# Side-chain replacements in a minibinder against a Smittium CoA-binding domain-containing protein

The target is a CoA-binding domain-containing protein from Smittium, possibly one domain of it.

Target sequence: MSNPSQVAFLSRKVFGVAGASVDVSKYGNRVLKFYKSHNRNVIPINPKEKTIEDLEVVKTVPELVEMANVKYHVEPSQIALSIVTPPRVSEQILHDAAKAGIKQVWMQPGSEPANWQELSLTLGLDSVGGGPCVLMT

Starting minibinder: DEEEEEFERTHRERHELYQHMESQKRRLRRILKARGFSEEEIERGERALERAYQAIFRALFPPNQ

In silico complex, binder last:
Amino acid sequence: MSNPSQVAFLSRKVFGVAGASVDVSKYGNRVLKFYKSHNRNVIPINPKEKTIEDLEVVKTVPELVEMANVKYHVEPSQIALSIVTPPRVSEQILHDAAKAGIKQVWMQPGSEPANWQELSLTLGLDSVGGGPCVLMT
Amino acid sequence: DEEEEEFERTHRERHELYQHMESQKRRLRRILKARGFSEEEIERGERALERAYQAIFRALFPPNQ
Repeated sequence: MSNPSQVAFLSRKVFGVAGASVDVSKYGNRVLKFYKSHNRNVIPINPKEKTIEDLEVVKTVPELVEMANVKYHVEPSQIALSIVTPPRVSEQILHDAAKAGIKQVWMQPGSEPANWQELSLTLGLDSVGGGPCVLMT
Repeated sequence: DEEEEEFERTHRERHELYQHMESQKRRLRRILKARGFSEEEIERGERALERAYQAIFRALFPPNQ
């Protein structure tokens, strides 16, 4: 069962994964592998790693936008961002995404800052949160 | 670290509860379709079930900020 925000998210051309991890036991690794296994263009975001699951890693949301443009020739509006981070980190990522022109974000269960719905409205983001897990799509 | 471990635990718990909700919605849809309810009526029922689960989420996982 998909809602309009989920449909809009999944219809984007490039997917970023904030909170991507080399650790196969973590959801940041599982979400990254989900995109790989579904043949989606995916870019991991991690502050330290250079590669994760044989993918080149970027450190920031602006670097995600740059790589999406250079590698896949897409504008920020065609980028969707999976957020797999603790709520405090996710809040900053929402601000960074909005500033970069990314409109479609999906906060994995437990990633949502307390007022994520109000924050999303203020920032102009079309957000998925409050329970839905992309792994179930 | 402790925050990351808490995040992974919280993600797992919320994911499991969300899956339970989706399972119950699928069961409800199956039952209502067999009884001849319209798609609109089925969707209303599903939204009511979602609201109930969201109330449970707020009760069990109150905002930390």

All structures and binding outcomes here are computed predictions, and none has been measured in an assay.

Step 1. Our model estimates that E8D+Y18E diminishes binding. Both replacements lie in the binder's first helix, where one shortens an acid and the other trades an aromatic ring for a negative charge. Neither the starting design nor the variant can be placed reliably on the target, so contacts cannot explain the decline. The starting design remains the template, the best design so far.

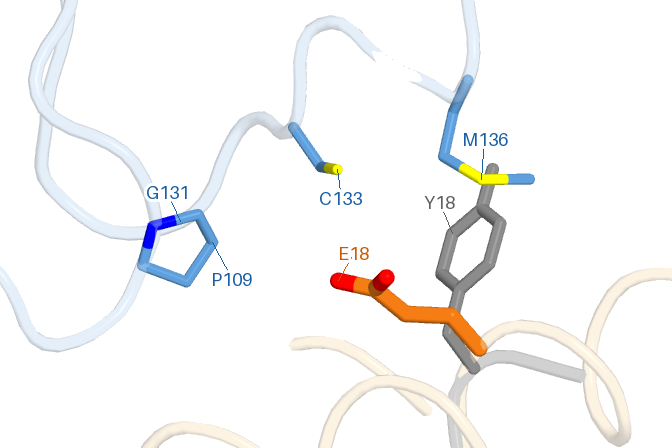
Y18E near target Pro109, Gly131, Cys133 and Met136, with the old side chain gray, the new one orange and target residues blue. Only one of the repeated predictions is pictured each time, with dashes for its possible hydrogen bonds; the text goes by what most predictions agree on, which may be fewer bonds.

Step 2. The binder with F7N+R12L is a weaker predicted hit than the template. The first helix gives up a phenyl ring for a small polar amide, and a positive charge for a hydrophobic branch. The binding geometry is again uncertain, neither change can be singled out, and both are dropped.

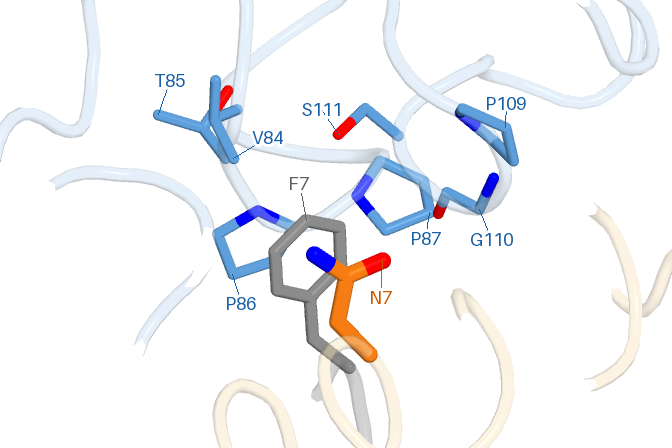
F7N with target Val84, Thr85, Pro86, Gly110 and Ser111.

Step 3. When R14P is introduced, the modelled complex is weaker. Proline lacks the backbone NH that a helix needs for hydrogen bonding, so it may distort the first helix. There is no dependable pose to support that inference, and Arg14 stays.

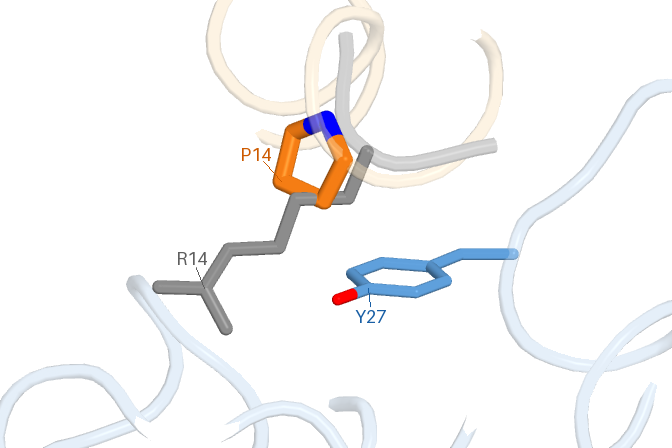
R14P with target Tyr27.

Step 4. The variant F7R+E22D shows a loss of predicted affinity. Arginine puts a charge in place of the ring at binder position 7, and aspartate shortens the acid farther along the same helix. With the docking still unresolved, the cause is unknown and the template stands.

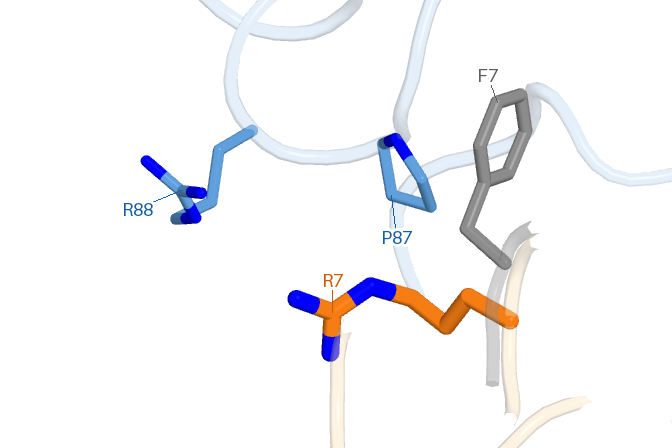
F7R with target Pro87 and Arg88.

Step 5. Our model estimates that R14K boosts binding. A well-defined complex now appears, with the binder's first helix against the target and Lys14 resting on target Pro109. Lysine keeps the positive charge but has a smaller head than arginine, which may let its hydrocarbon stem settle beside the proline ring. Arg14 had no reliable placement for comparison, so this reading is tentative. The variant becomes the template.

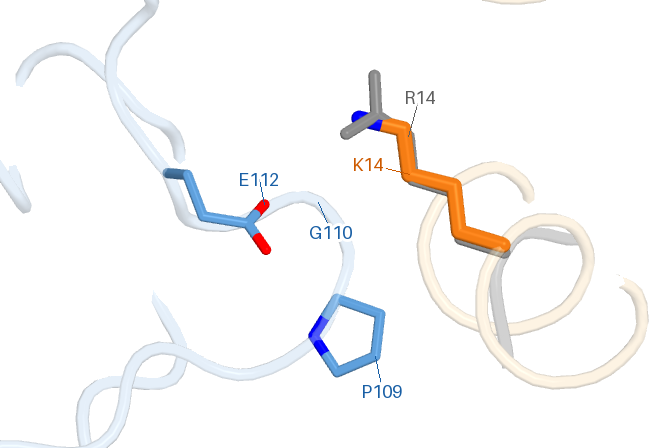
R14K with target Pro109, Gly110 and Glu112.

Step 6. The binder with Q19I is a weaker predicted hit than the template. Binder Gln19 lies against target Met136, and with isoleucine the complex is no longer well defined. A hydrophobic residue might seem a natural partner for methionine, but isoleucine branches close to the backbone and may lack the reach or flexibility needed here. Gln19 is retained.

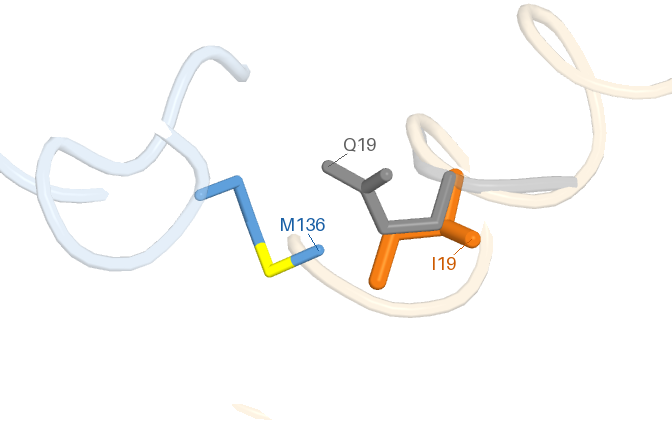
Q19I with target Met136.

Step 7. When Q19K is introduced, the modelled complex is about as tight as before. Binder Lys19 meets target Met136 just as glutamine does. Both residues have a flexible stem and a polar tip, which suggests that the stem supplies the contact while the tip stays in water. The template is unchanged.

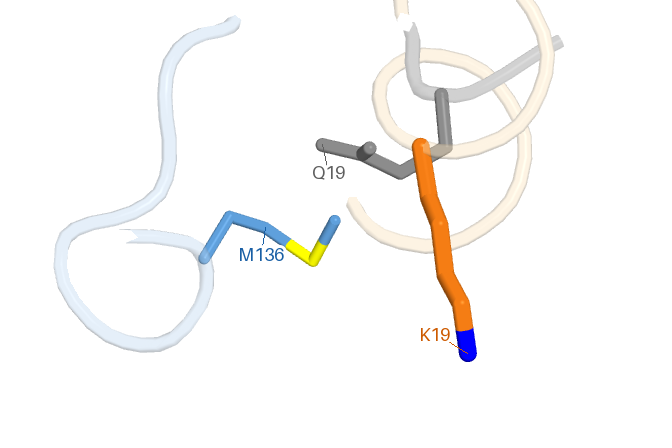
Q19K with target Met136.

Step 8. The variant E3L+E4D+F7V shows a loss of predicted affinity. In the template, binder Glu3 and Glu4 form salt bridges with target Arg88 and Lys26, respectively, while Phe7 covers target Val84, Thr85, Pro86, Gly110 and Ser111. Leucine cannot pair with a charge, aspartate has less reach than glutamate, and valine offers far less surface than a phenyl ring. Any of these could account for the variant's uncertain placement, and all are discarded.

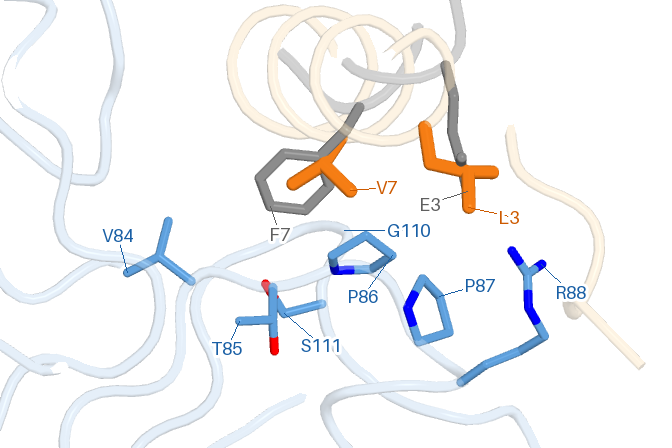
F7V and E3L with target Val84, Thr85, Pro86, Arg88, Gly110 and Ser111.

Step 9. Our model estimates that E8D alone diminishes binding. Binder Glu8 leans on target Lys26 and hydrogen-bonds to the backbone of target Tyr27, whereas the aspartate variant has no settled pose. The charge is the same, so the likely difficulty is a side chain one carbon too short, perhaps compounded by aspartate's poorer fit to a helix. Glu8 stays.

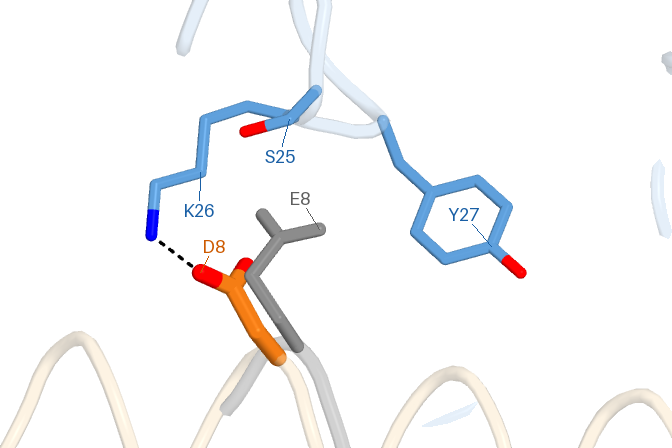
E8D with target Ser25, Lys26 and Tyr27.

Step 10. The binder with Y18M is predicted to be a hit comparable to the template. Binder Tyr18 lies over target Gly131 and Pro132. Methionine keeps Gly131 but exchanges Pro132 for Met136, which binder Glu22 now also touches. The trade appears even, suggesting that an aromatic ring is not essential here. It is not carried forward.

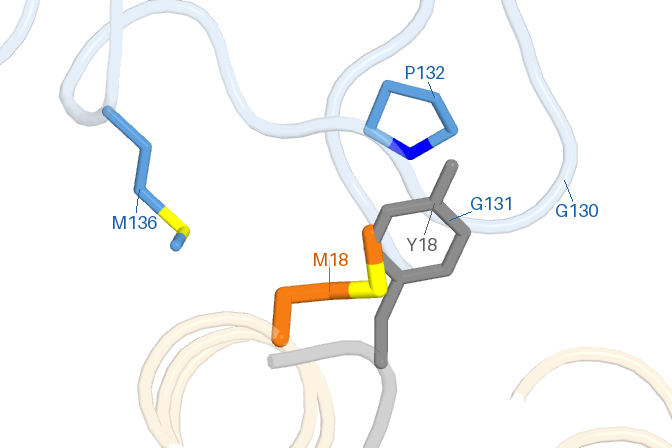
Y18M with target Gly131, Pro132 and Met136.

Step 11. When E8Q+H11F+H15L is introduced, the modelled complex is tighter. Binder Gln8 preserves the Lys26 contact and the hydrogen bond to the Tyr27 backbone, so neither requires a negative charge. Binder Phe11 gives up histidine's hydrogen bond to target Gln108, but still touches Tyr27, Gln108 and Pro109, and adds Val84 and Cys133. Binder Leu15 keeps target Cys133 and Met136 and adds Tyr27. Elsewhere, binder Lys14 gains contact with target Gly110 and a salt bridge to Glu112, and binder Tyr18 reaches Met136. Nonpolar side chains probably suit this largely hydrophobic patch better than the two histidines, although no single replacement can be credited. All three enter the template.

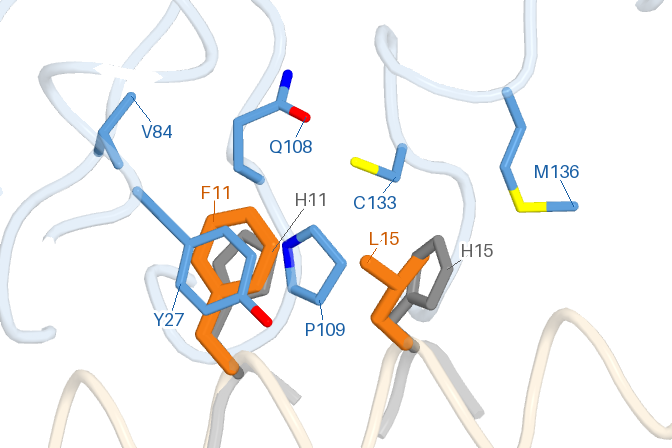
H11F and H15L with target Tyr27, Val84, Gln108, Pro109, Cys133 and Met136.

Step 12. The variant F7S+E22R+N64E shows a large loss of predicted affinity and cannot be docked with any certainty. Serine removes the ring that spans the target's Val84 to Pro86 and Gly110 to Ser111 loops. Arginine reverses the charge of binder Glu22 beside target Met136, while binder Asn64, in a loop, only grazes target Ala114. The missing ring is the most plausible cause, but it is not isolated here. The template is kept.

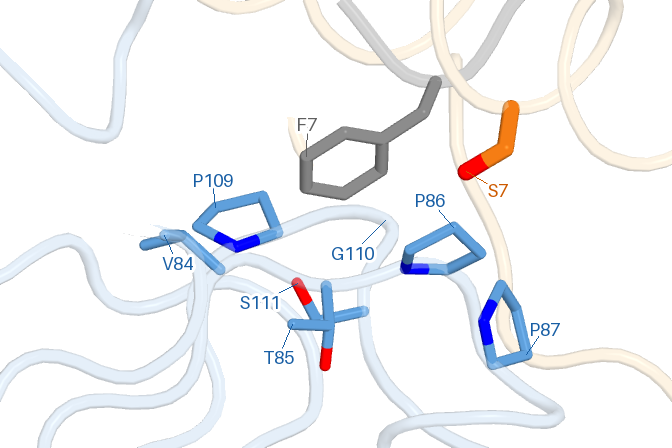
F7S with target Val84, Thr85, Pro86, Gly110 and Ser111.

Step 13. Our model estimates that R12F+K14Y+Q19L greatly diminishes binding. In the template, binder Arg12 lies along target Tyr27, Lys14 touches Pro109 and Gly110 and pairs with Glu112, and Gln19 meets Met136. The variant, which has no trustworthy pose, makes all three positions more hydrophobic and cannot form that salt bridge. These sites may favor flexible side chains with polar ends, though their separate effects are unknown. None of the changes is kept.

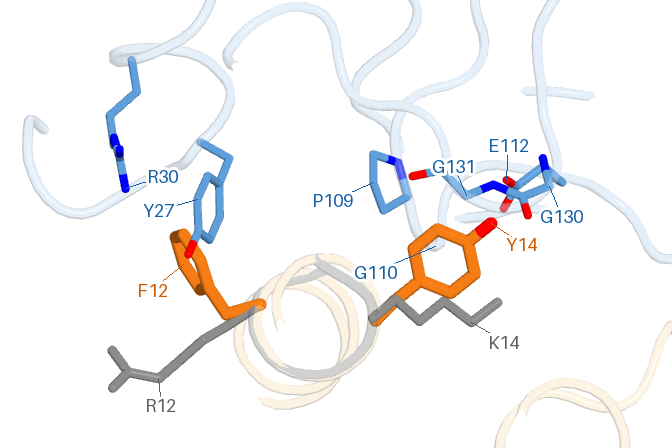
K14Y and R12F with target Tyr27, Pro109, Gly110 and Glu112.

Step 14. The binder with R12K+L15H+E16L is a weaker predicted hit than the template. Binder Lys12 still touches target Tyr27, and position 16 has no lasting target contact with either side chain. Histidine at binder position 15 keeps Cys133 and Met136 but loses Tyr27. That loss agrees with step 11 and points to leucine as the better fit, though the other replacements may contribute. The template stands.

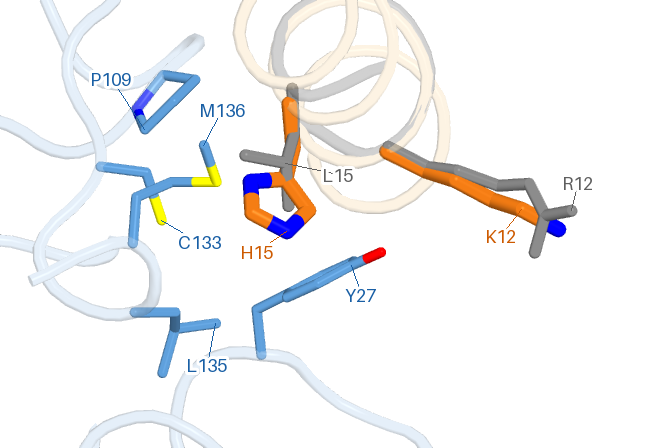
L15H and R12K with target Tyr27, Cys133 and Met136.

Step 15. When F37A is introduced, the modelled complex is essentially no different in strength. Position 37 sits in a binder loop, where neither residue engages the target consistently. Binder Lys14 loses its Gly110 contact and its salt bridge to Glu112 without evident cost, suggesting that these interactions are dispensable. Phe37 remains in the template.

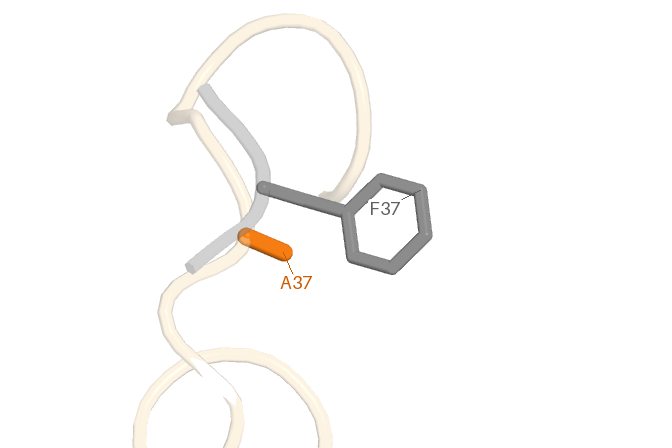
F37A, with no target residue close enough to be drawn.

Step 16. The variant Q8H shows a large loss of predicted affinity. Binder Gln8 rests against target Lys26 and bonds to the Tyr27 backbone, and with histidine the pose becomes unreliable. Histidine can form hydrogen bonds, but its rigid ring probably cannot present them in the same place. Since glutamate and glutamine both make this contact and aspartate fares poorly, length and shape seem to matter more than charge. Gln8 stays.

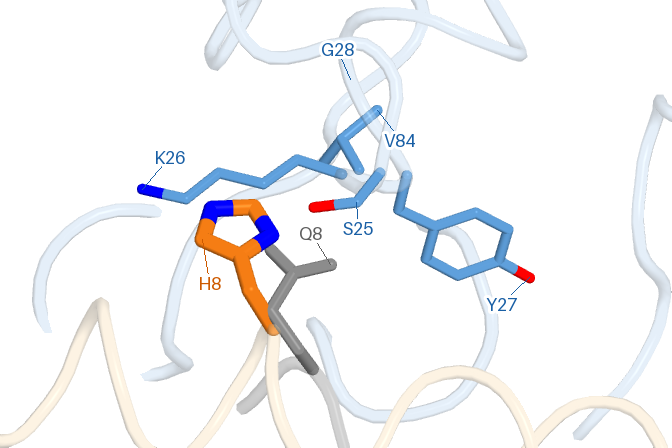
Q8H with target Lys26 and Tyr27.

Step 17. Our model estimates that Y18M+Q19K boosts binding. Binder Met18 keeps tyrosine's contacts with target Gly131 and Met136 but lets go of Pro132, and binder Lys19 touches Met136 as glutamine did. Each replacement alone was about neutral on an earlier template, so the benefit may depend on their pairing or on the changes made in step 11. The contacts themselves do not explain it. Both join the template.

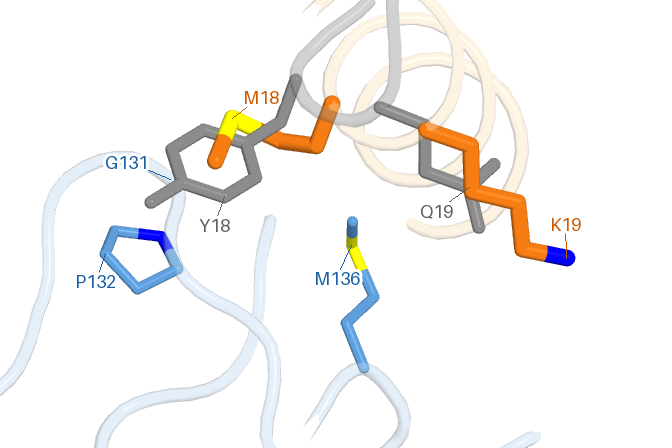
Y18M and Q19K with target Gly131, Pro132 and Met136.

Step 18. The binder with F11W is a far weaker predicted hit than the template. Binder Phe11 sits among target Tyr27, Val84, Gln108, Pro109 and Cys133, and the tryptophan variant finds no clear placement. The site accepts the single rings of histidine and phenylalanine, so the larger double ring probably overfills it. Phe11 is retained.

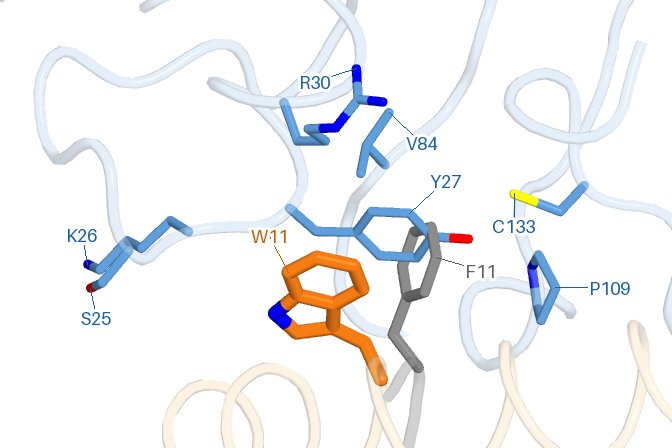
F11W with target Tyr27, Val84, Pro109 and Cys133.

Step 19. When A52R is introduced, the modelled complex is tighter. Position 52 lies in the binder's second helix and makes no sustained target contact as either alanine or arginine. However, binder Met18 now reaches target Pro132, and binder Phe57 comes against Gly131. The effect appears indirect, perhaps a small shift in how the helices sit, and its mechanism is uncertain. The replacement is kept.

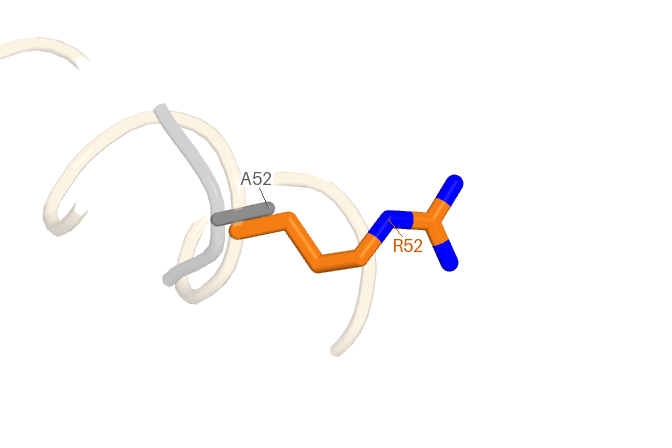
A52R, with no target residue close enough to be drawn.

The best design overall carries E8Q+H11F+R14K+H15L+Y18M+Q19K+A52R. It has a well-defined modelled interface and is predicted to bind far better than the starting design.

Final sequence: DEEEEEFQRTFREKLELMKHMESQKRRLRRILKARGFSEEEIERGERALERRYQAIFRALFPPNQ

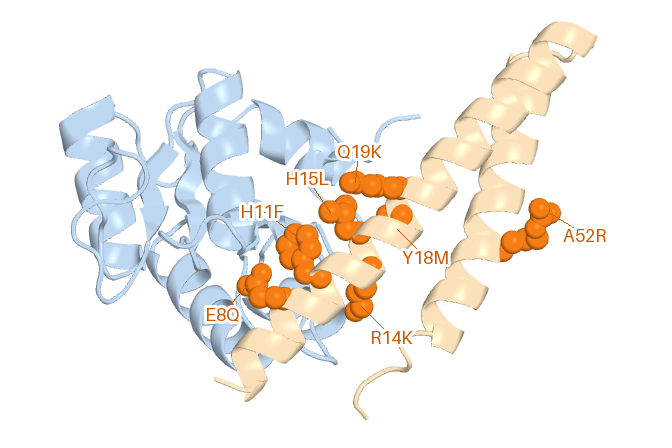
The whole final complex, with the target pale blue, the binder pale orange and the side chains that differ from the start shown as orange spheres.

Against this target, the predictions favor a helix with a closely fitted nonpolar face. Binder Phe7 covers the loops around target Pro86 and Gly110, Phe11 fills the site between Tyr27, Val84, Pro109 and Cys133, and Leu15 links Tyr27 to Cys133 and Met136. Methionine or tyrosine at binder position 18 extends this face over target Gly131, Pro132 and Met136, with Phe57 joining from the second helix.

Around that face, the predictions favor long, flexible, polar side chains. Binder Glu3 and Glu4 pair with target Arg88 and Lys26, and glutamine or glutamate at position 8 reaches the Tyr27 backbone. Binder Arg12 lies against target Tyr27, Lys14 against Pro109, and Lys19 and Glu22 against Met136. Arginine at binder position 52 is favored without any steady target contact.

The single replacements argue against aspartate or histidine at binder position 8, tryptophan at 11, proline at 14 and isoleucine at 19. Every variant that removes Phe7 also fares worse in the predictions, though always alongside other changes. Extra hydrophobic bulk is no general remedy, and appears to help only where the target has a nonpolar space of matching size.